Researcher: The target is the PH domain of mouse beta-2-syntrophin: EVKHIAWLAEQAKLDGGRQQWRPVLMAVTEKDLLLYDCMPWTRDAWASPCHSYPLVATRLVHSGSGCRSPSLGSDLTFATRTGSRQGIEMHLFRVETHRDLSTWTRILVQGCH
The starting antibody Fv, with heavy (HC) and light (LC) chains each numbered sequentially, is: VH: QVQLVQSGAEVKKPGSSVKVSCKASGGTFSNYLYSWVRQAPGQGLEWMGWIIPLIDFANYAQKFQGRVIITADESSNTAYMELNSLKSEDTAVYYCAKNKERSKYDSDRNDYGALAIWGQGTMVTVSS VL: DIVLTQTPLSLPVSLGDQASISCRSSQSLDDSPGGNSLHWYLQKPGQSPKLLIYKISNRASGVPDRFSGSGSGTDFTLKISRVEAEDLGVYFCSQDLGLTRFTFGAGTKLELK

Predicted complex (target, then binder):
Amino acid sequence: EVKHIAWLAEQAKLDGGRQQWRPVLMAVTEKDLLLYDCMPWTRDAWASPCHSYPLVATRLVHSGSGCRSPSLGSDLTFATRTGSRQGIEMHLFRVETHRDLSTWTRILVQGCH
Amino acid sequence: QVQLVQSGAEVKKPGSSVKVSCKASGGTFSNYLYSWVRQAPGQGLEWMGWIIPLIDFANYAQKFQGRVIITADESSNTAYMELNSLKSEDTAVYYCAKNKERSKYDSDRNDYGALAIWGQGTMVTVSS
Amino acid sequence: DIVLTQTPLSLPVSLGDQASISCRSSQSLDDSPGGNSLHWYLQKPGQSPKLLIYKISNRASGVPDRFSGSGSGTDFTLKISRVEAEDLGVYFCSQDLGLTRFTFGAGTKLELK
């Protein structure tokens, strides 16, 4: 059921509007994008992600793989948009390599409709 | 704690396949990450991939993608690594290894990449 | 991929010497989602590798306090305050990109003069 899993960073807001990058374990299944704060050790822990975003309501809205400027460095981020009855959630993530970025963006494009 | 016992040495011809087993005992098998690492004679260590048996998900190094298959059997507490289309350059000792256990008081979430328990190694020799 | 460069490749010592082994990464490890992802292993002759230090400076269970690790960014060091015969062998540093890719340094052989 899990199609891919890896640690990456999520942009987070602190009190007062300050932003920073926080590590999260991201897993993609057939139906969901799941976030965990630590590696789950039990079946119950795997069933209890910190956040769950249904892929059917989620879209990839930004990928740094299409933004190329060697003189400005590499943009290793992607962003998602998840809609619900309560509104729209936007999330920004960062990975370590272009290969990782390509992997996540491909998986998200295939799983989101 | 967990002990990892690997299958015995193998001699293979080029173009064939090998499947190495890694049996875990003395702990919970499916709650851990198991890596496969090889070492060619006189050379350093090379990571091949890992599996998380609990979620049946394997991740592979790019070099081995398409040639390596890593699996696990929870009923026998055994992880497997199969390497196909063998070449003489695949002659190496193949190790399985398990990640460091987190204590219940450990606040660190990022020590899972440290390989704390290693099997004894399996020599695979590929010669014509 | 991240390249780890160890120096020296061979370190001749007398018993009782202090030994220092360097590991340099091709990119900073400070911002890794896994944070502090650098580890050290010892492989004694004829044996499997053994974890010595995880996450830069933490000694694994059963590792004597004469072993210490330090470093940040791209530069990391393993020190042995008083070398004993049981410390001889090959030392490897390693890193993991949030569980996506593991790489190892080429090794440093600690041997008697």

Modeller: All structures and effects here are computed, not measured.

Researcher: Is binding gained or reduced with LC serine 32 to asparagine and threonine 100 to tyrosine?

Modeller: Neither; it's predicted to be about unchanged. LC Tyr100 trades target Ala6 for His4 and Asp100, but LC Arg101 loses its salt bridge to that aspartate, perhaps cancelling any gain. LC Asn32 makes no lasting contact. The starting design remains the current lead.

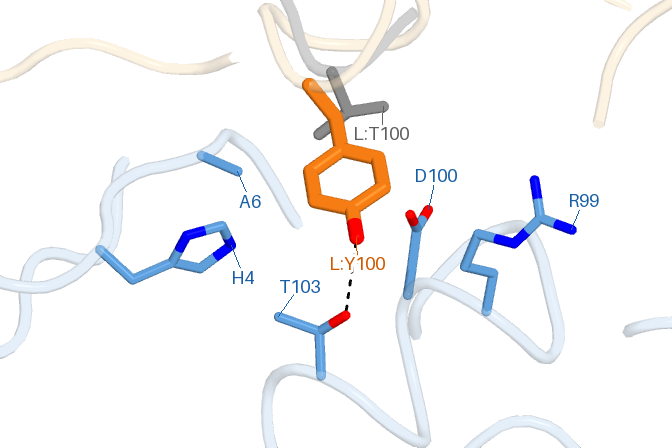
LC threonine 100 to tyrosine near target His4, Ala6 and Asp100, with the old side chain gray, the new orange and the target blue. Each close-up shows one of several predicted models, with close polar atoms joined by dashes; some don't hold up in repeat predictions, and the text doesn't count them.

Researcher: Stronger or weaker with LC aspartate 31 to phenylalanine, threonine 100 to arginine and arginine 101 to glutamate?

Modeller: Neither; about equal in the model. LC Arg100 takes over the salt bridge to target Asp100, and LC Glu101 pairs with target Arg99, although LC Arg100 now brings positive charge near that arginine. LC Phe31 replaces a backbone hydrogen bond to target Arg94 with packing. The current lead stays.

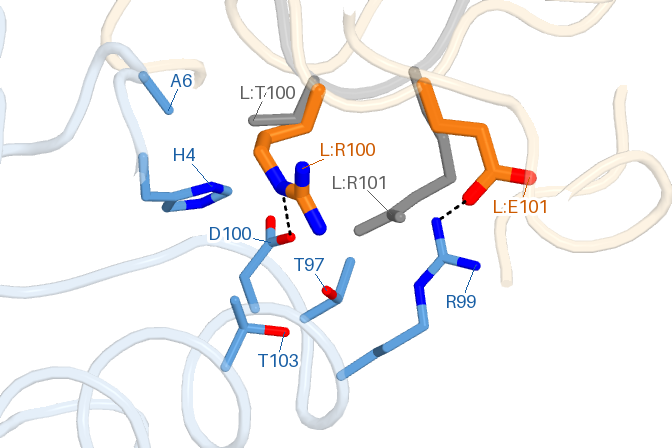
LC threonine 100 to arginine and arginine 101 to glutamate near target Arg99 and Asp100.

Researcher: I'm worried HC leucine 54 to tyrosine and asparagine 110 to methionine, with LC serine 32 to asparagine, might wreck binding. Should I be?

Modeller: Yes, binding is predicted to worsen. HC Leu54, in CDR-H2, nestles against target Thr42, Arg43 and Trp46. Tyrosine hydrogen-bonds to Trp46 and the Pro40 backbone but leaves Thr42 and Arg43. That lost fit may outweigh HC Met110's new packing on target Trp7.

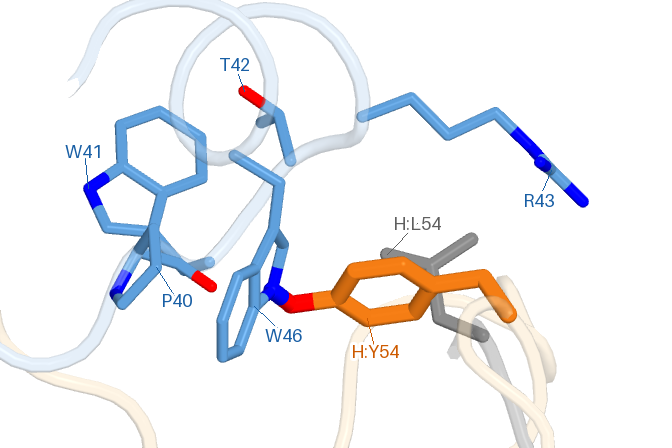
HC leucine 54 to tyrosine near target Pro40, Thr42, Arg43 and Trp46.

Researcher: Is the interaction likely to be reinforced by HC isoleucine 52 to phenylalanine, asparagine 99 to serine and arginine 109 to leucine?

Modeller: No, likely undermined, the model says. HC Arg109, in CDR-H3, lies along target Trp7, Pro23 and Cys38, and the shorter leucine loses them all, a plausible cause. HC Phe52 adds target Trp41, which HC Ser99 only grazes.

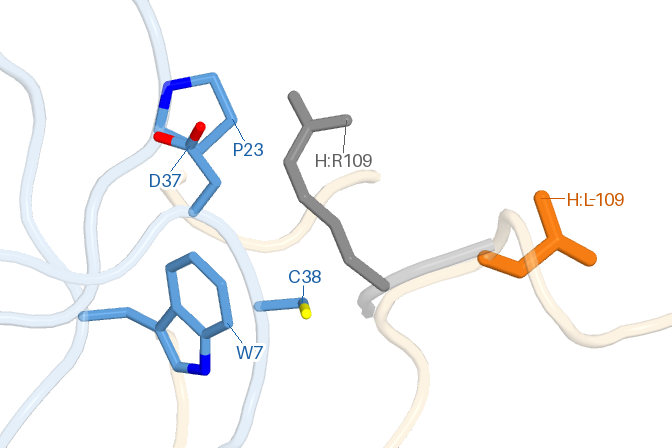
HC arginine 109 to leucine near target Trp7, Pro23 and Cys38.

Researcher: True or false: LC glycine 34 to valine and glycine 35 to proline change binding very little.

Modeller: False; predicted binding improves. Neither CDR-L1 glycine held the target. Now LC Val34 packs against target Trp7, Leu8 and Glu96, and LC Pro35 against Trp7 and Pro23, while HC Arg109 leaves those last two. The pair probably covers hydrophobic surface and stiffens the loop. This design becomes the current lead.

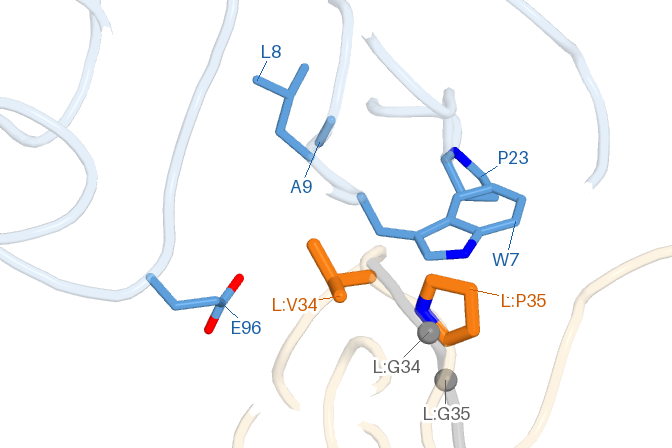
LC glycine 34 to valine and glycine 35 to proline near target Trp7, Leu8, Pro23 and Glu96.

Researcher: Is binding gained or reduced with LC valine 34 to glutamine and glycine 98 to threonine?

Modeller: Reduced, as modelled. Both new residues hydrogen-bond to target Trp7, but LC Gln34 gives up valine's contacts with target Leu8 and Glu96, and LC Ser32 loses its bond to Glu96. A polar side chain may suit this greasy patch less well.

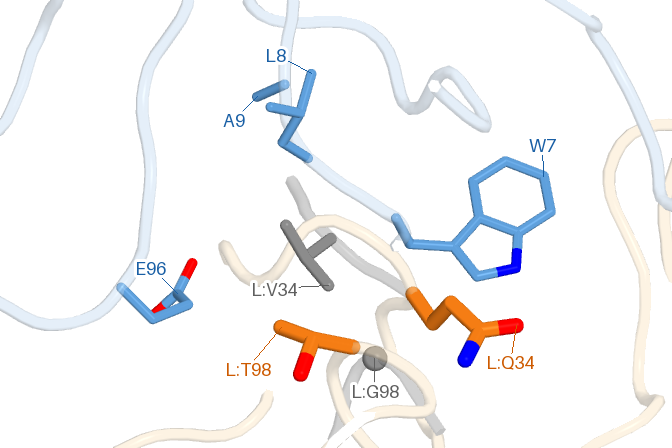
LC valine 34 to glutamine and glycine 98 to threonine near target Trp7, Leu8 and Glu96.

Researcher: Stronger or weaker with HC leucine 54 to phenylalanine and aspartate 111 to serine?

Modeller: Predicted weaker. HC Phe54 touches the same target residues as leucine. HC Ser111, however, loses aspartate's packing on target Trp7 and Met39 and its hydrogen bond to the Met39 backbone, so it may be the costlier mutation.

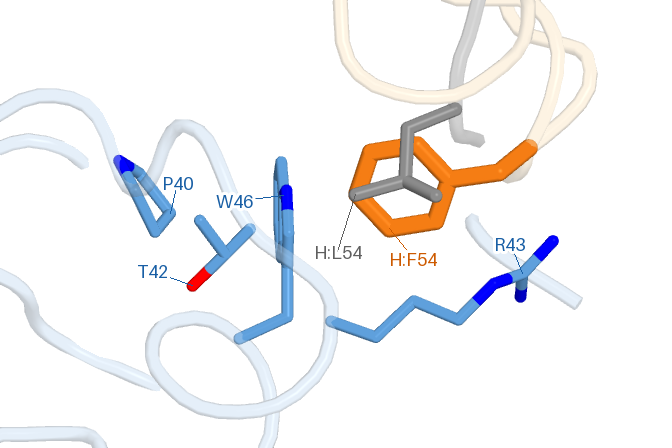
HC leucine 54 to phenylalanine near target Thr42, Arg43 and Trp46.

Researcher: Should I worry about HC asparagine 31 to serine and isoleucine 52 to leucine, with LC valine 34 to proline?

Modeller: No, predicted binding stays about level. HC Ser31 loses a hydrogen bond to the target Trp41 backbone, while HC Leu52 moves onto that tryptophan. LC Pro34 keeps only target Trp7, but LC Pro33 picks up Leu8, perhaps compensating. The current lead stays.

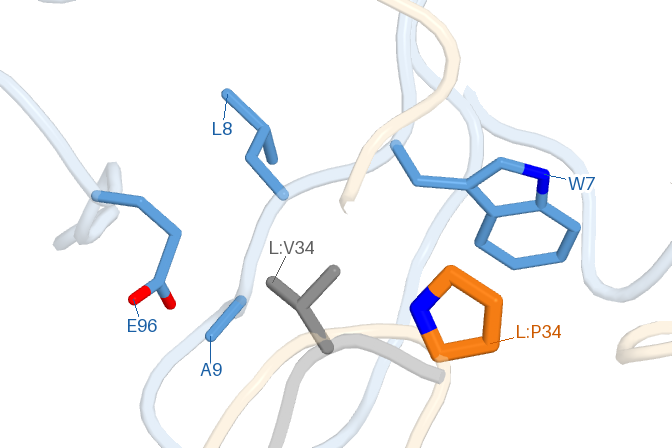
LC valine 34 to proline near target Trp7, Leu8 and Glu96.

Researcher: Are HC leucine 54 to histidine and arginine 102 to tyrosine likely to reinforce the interaction?

Modeller: No, they're predicted to undermine it. HC His54 abandons target Thr42, Arg43 and Trp46 for Trp41 and the Pro40 backbone. HC Tyr102 keeps target Trp41 but loses Cys38 and the hydrogen bond to the Met39 backbone. Either loss could matter.

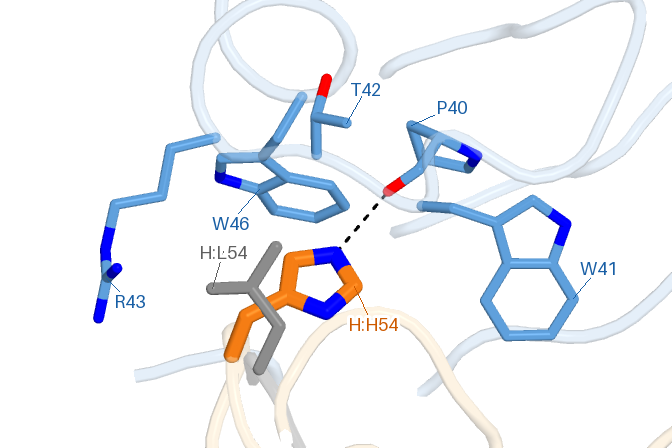
HC leucine 54 to histidine near target Pro40, Trp41 and Trp46.

Researcher: True or false: HC phenylalanine 57 to valine, with LC leucine 97 to tryptophan and arginine 101 to glutamine, changes little.

Modeller: False; modelled binding deteriorates sharply. HC Val57 keeps target Ile5 and swaps His4 for Val2, LC Trp97 packs on target Glu96, and LC Gln101 only brushes target Arg99. These modest shifts don't explain so large a drop.

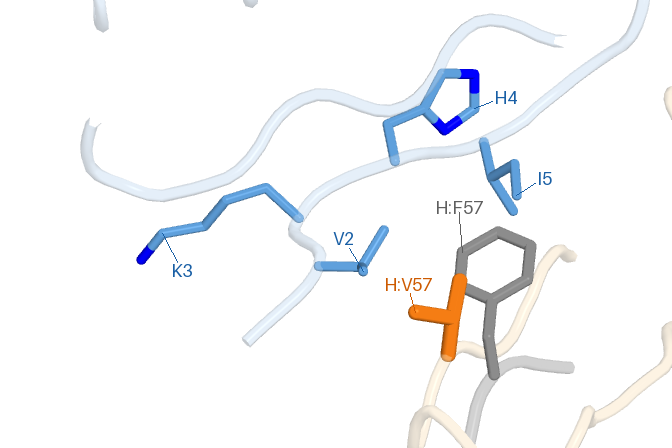
HC phenylalanine 57 to valine near target Val2, His4 and Ile5.

Researcher: Is binding gained or reduced with HC phenylalanine 57 to leucine, asparagine 99 to aspartate and alanine 114 to glutamate?

Modeller: Gained, by prediction. HC Leu57 keeps target His4 and Ile5 and adds Lys3, so leucine may fit this strand well. HC Asp99 skims target Trp41 and HC Glu114 has no stable contact, but either could reshape CDR-H3, whose Arg109 gains a backbone hydrogen bond to Trp41. All three carry forward into the current lead.

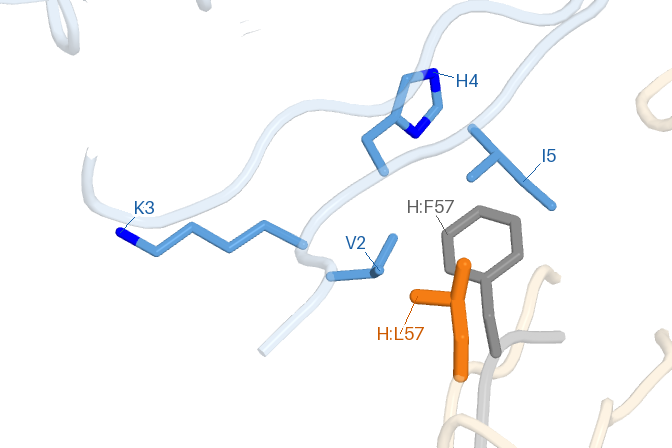
HC phenylalanine 57 to leucine near target Lys3, His4 and Ile5.

Researcher: Stronger or weaker with HC arginine 102 to isoleucine and LC leucine 99 to methionine?

Modeller: Predicted much weaker, with no reliable placement on the target. In the current lead, HC Arg102 rests on target Trp41, and LC Leu99 on target Ile5, Trp7 and Met39. Either fit may depend on side-chain shape.

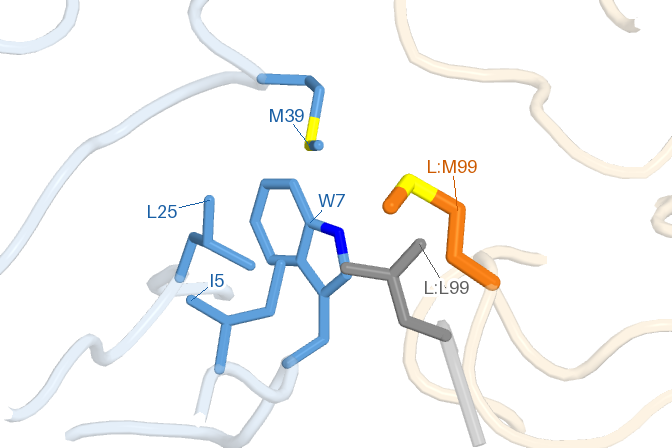
LC leucine 99 to methionine, laid onto the earlier design's pose, near target Ile5, Trp7 and Met39.

Researcher: Might HC leucine 54 to aspartate and LC proline 35 to glycine wreck binding?

Modeller: Yes, it's predicted to worsen greatly, and the model can't settle on a complex. Aspartate would put charge where leucine packs against target Trp41, Thr42, Arg43 and Trp46, and glycine removes the ring resting on target Trp7. Both could hurt.

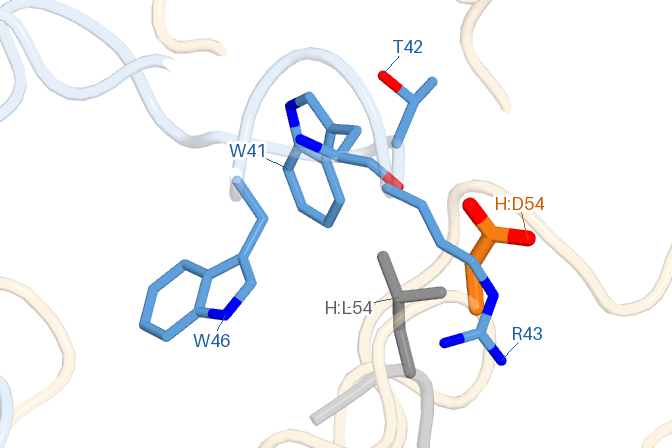
HC leucine 54 to aspartate near target Trp41, Arg43 and Trp46.

Researcher: Is the interaction likely to be reinforced by HC arginine 102 to valine and LC proline 35 to leucine?

Modeller: No, the prediction is that it's badly undermined. HC Val102 hardly reaches target Trp41, and LC Leu35 sits on target Glu96 instead of Trp7. Hydrophobicity alone seems no substitute for arginine's reach or proline's ring.

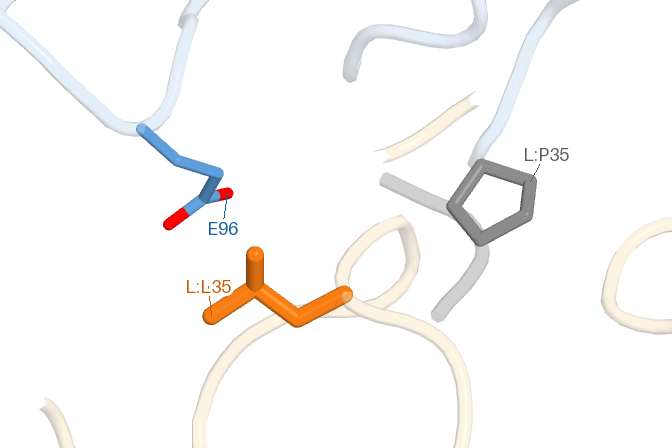
LC proline 35 to leucine near target Glu96, with the old binder laid onto the new pose.

Researcher: True or false: HC isoleucine 55 to valine, with LC serine 32 to glycine and leucine 97 to phenylalanine, changes little.

Modeller: False; predicted binding falls steeply, and no trustworthy arrangement emerges. The mutations shorten a side chain touching target Val2 and Trp46, remove a hydroxyl bonded to target Glu96, and add bulk beside that glutamate. Their effects can't be separated.

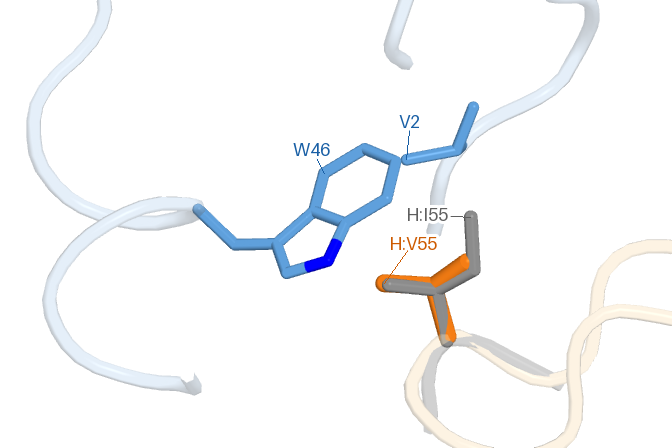
HC isoleucine 55 to valine near target Val2 and Trp46.

Researcher: Is binding gained or reduced with LC leucine 97 to proline and arginine 101 to lysine?

Modeller: Reduced, in the prediction. LC Pro97 loses leucine's packing on target Glu96. LC Lys101 keeps the charge but not the salt bridge to target Asp100, perhaps because lysine is shorter.

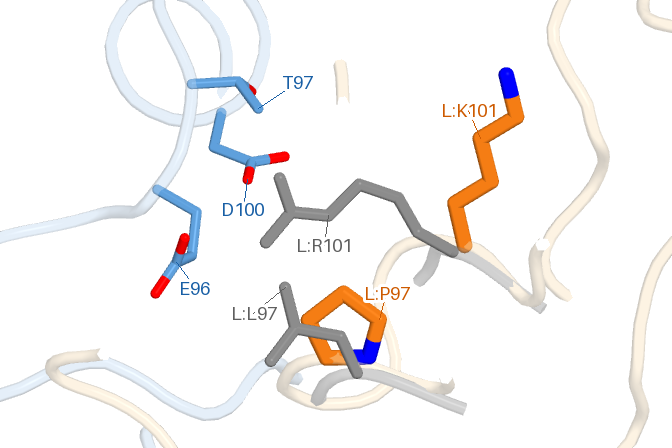
LC leucine 97 to proline and arginine 101 to lysine near target Glu96 and Asp100.

Researcher: Which design is best overall?

Modeller: The one with LC Val34 and Pro35 plus HC Leu57, Asp99 and Glu114. It's predicted to bind far better than the start, with moderate confidence in the interface: VH: QVQLVQSGAEVKKPGSSVKVSCKASGGTFSNYLYSWVRQAPGQGLEWMGWIIPLIDLANYAQKFQGRVIITADESSNTAYMELNSLKSEDTAVYYCAKDKERSKYDSDRNDYGELAIWGQGTMVTVSS VL: DIVLTQTPLSLPVSLGDQASISCRSSQSLDDSPVPNSLHWYLQKPGQSPKLLIYKISNRASGVPDRFSGSGSGTDFTLKISRVEAEDLGVYFCSQDLGLTRFTFGAGTKLELK

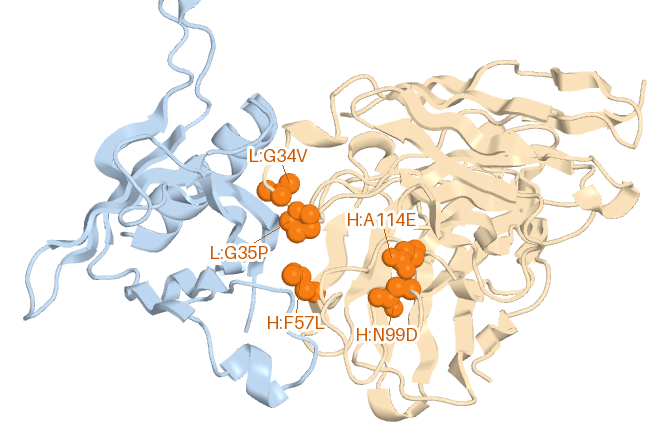
The final complex, with the target pale blue, the binder pale orange and mutated side chains as orange spheres.

Researcher: What does this target want from a binder?

Modeller: The predictions favor compact hydrophobic side chains over target Trp7 and Leu8: valine or proline at LC 34, proline at LC 35 and leucine at LC 99. They favor HC Leu54 and Ile55 against target Trp46, HC Leu57 along target Lys3 to Ile5, and long arginines at HC 102 and 109 on target Trp41. LC Ser32 and Leu97 meet target Glu96, while LC Asp1 and Arg101 supply opposite charges for target Arg99 and Asp100.

They disfavor rings or charge at HC 54, replacing HC Arg102 or LC Leu97, glycine or leucine at LC 35, and trading packing for hydrogen bonds. Since every design combined mutations, these single-position preferences remain inferences.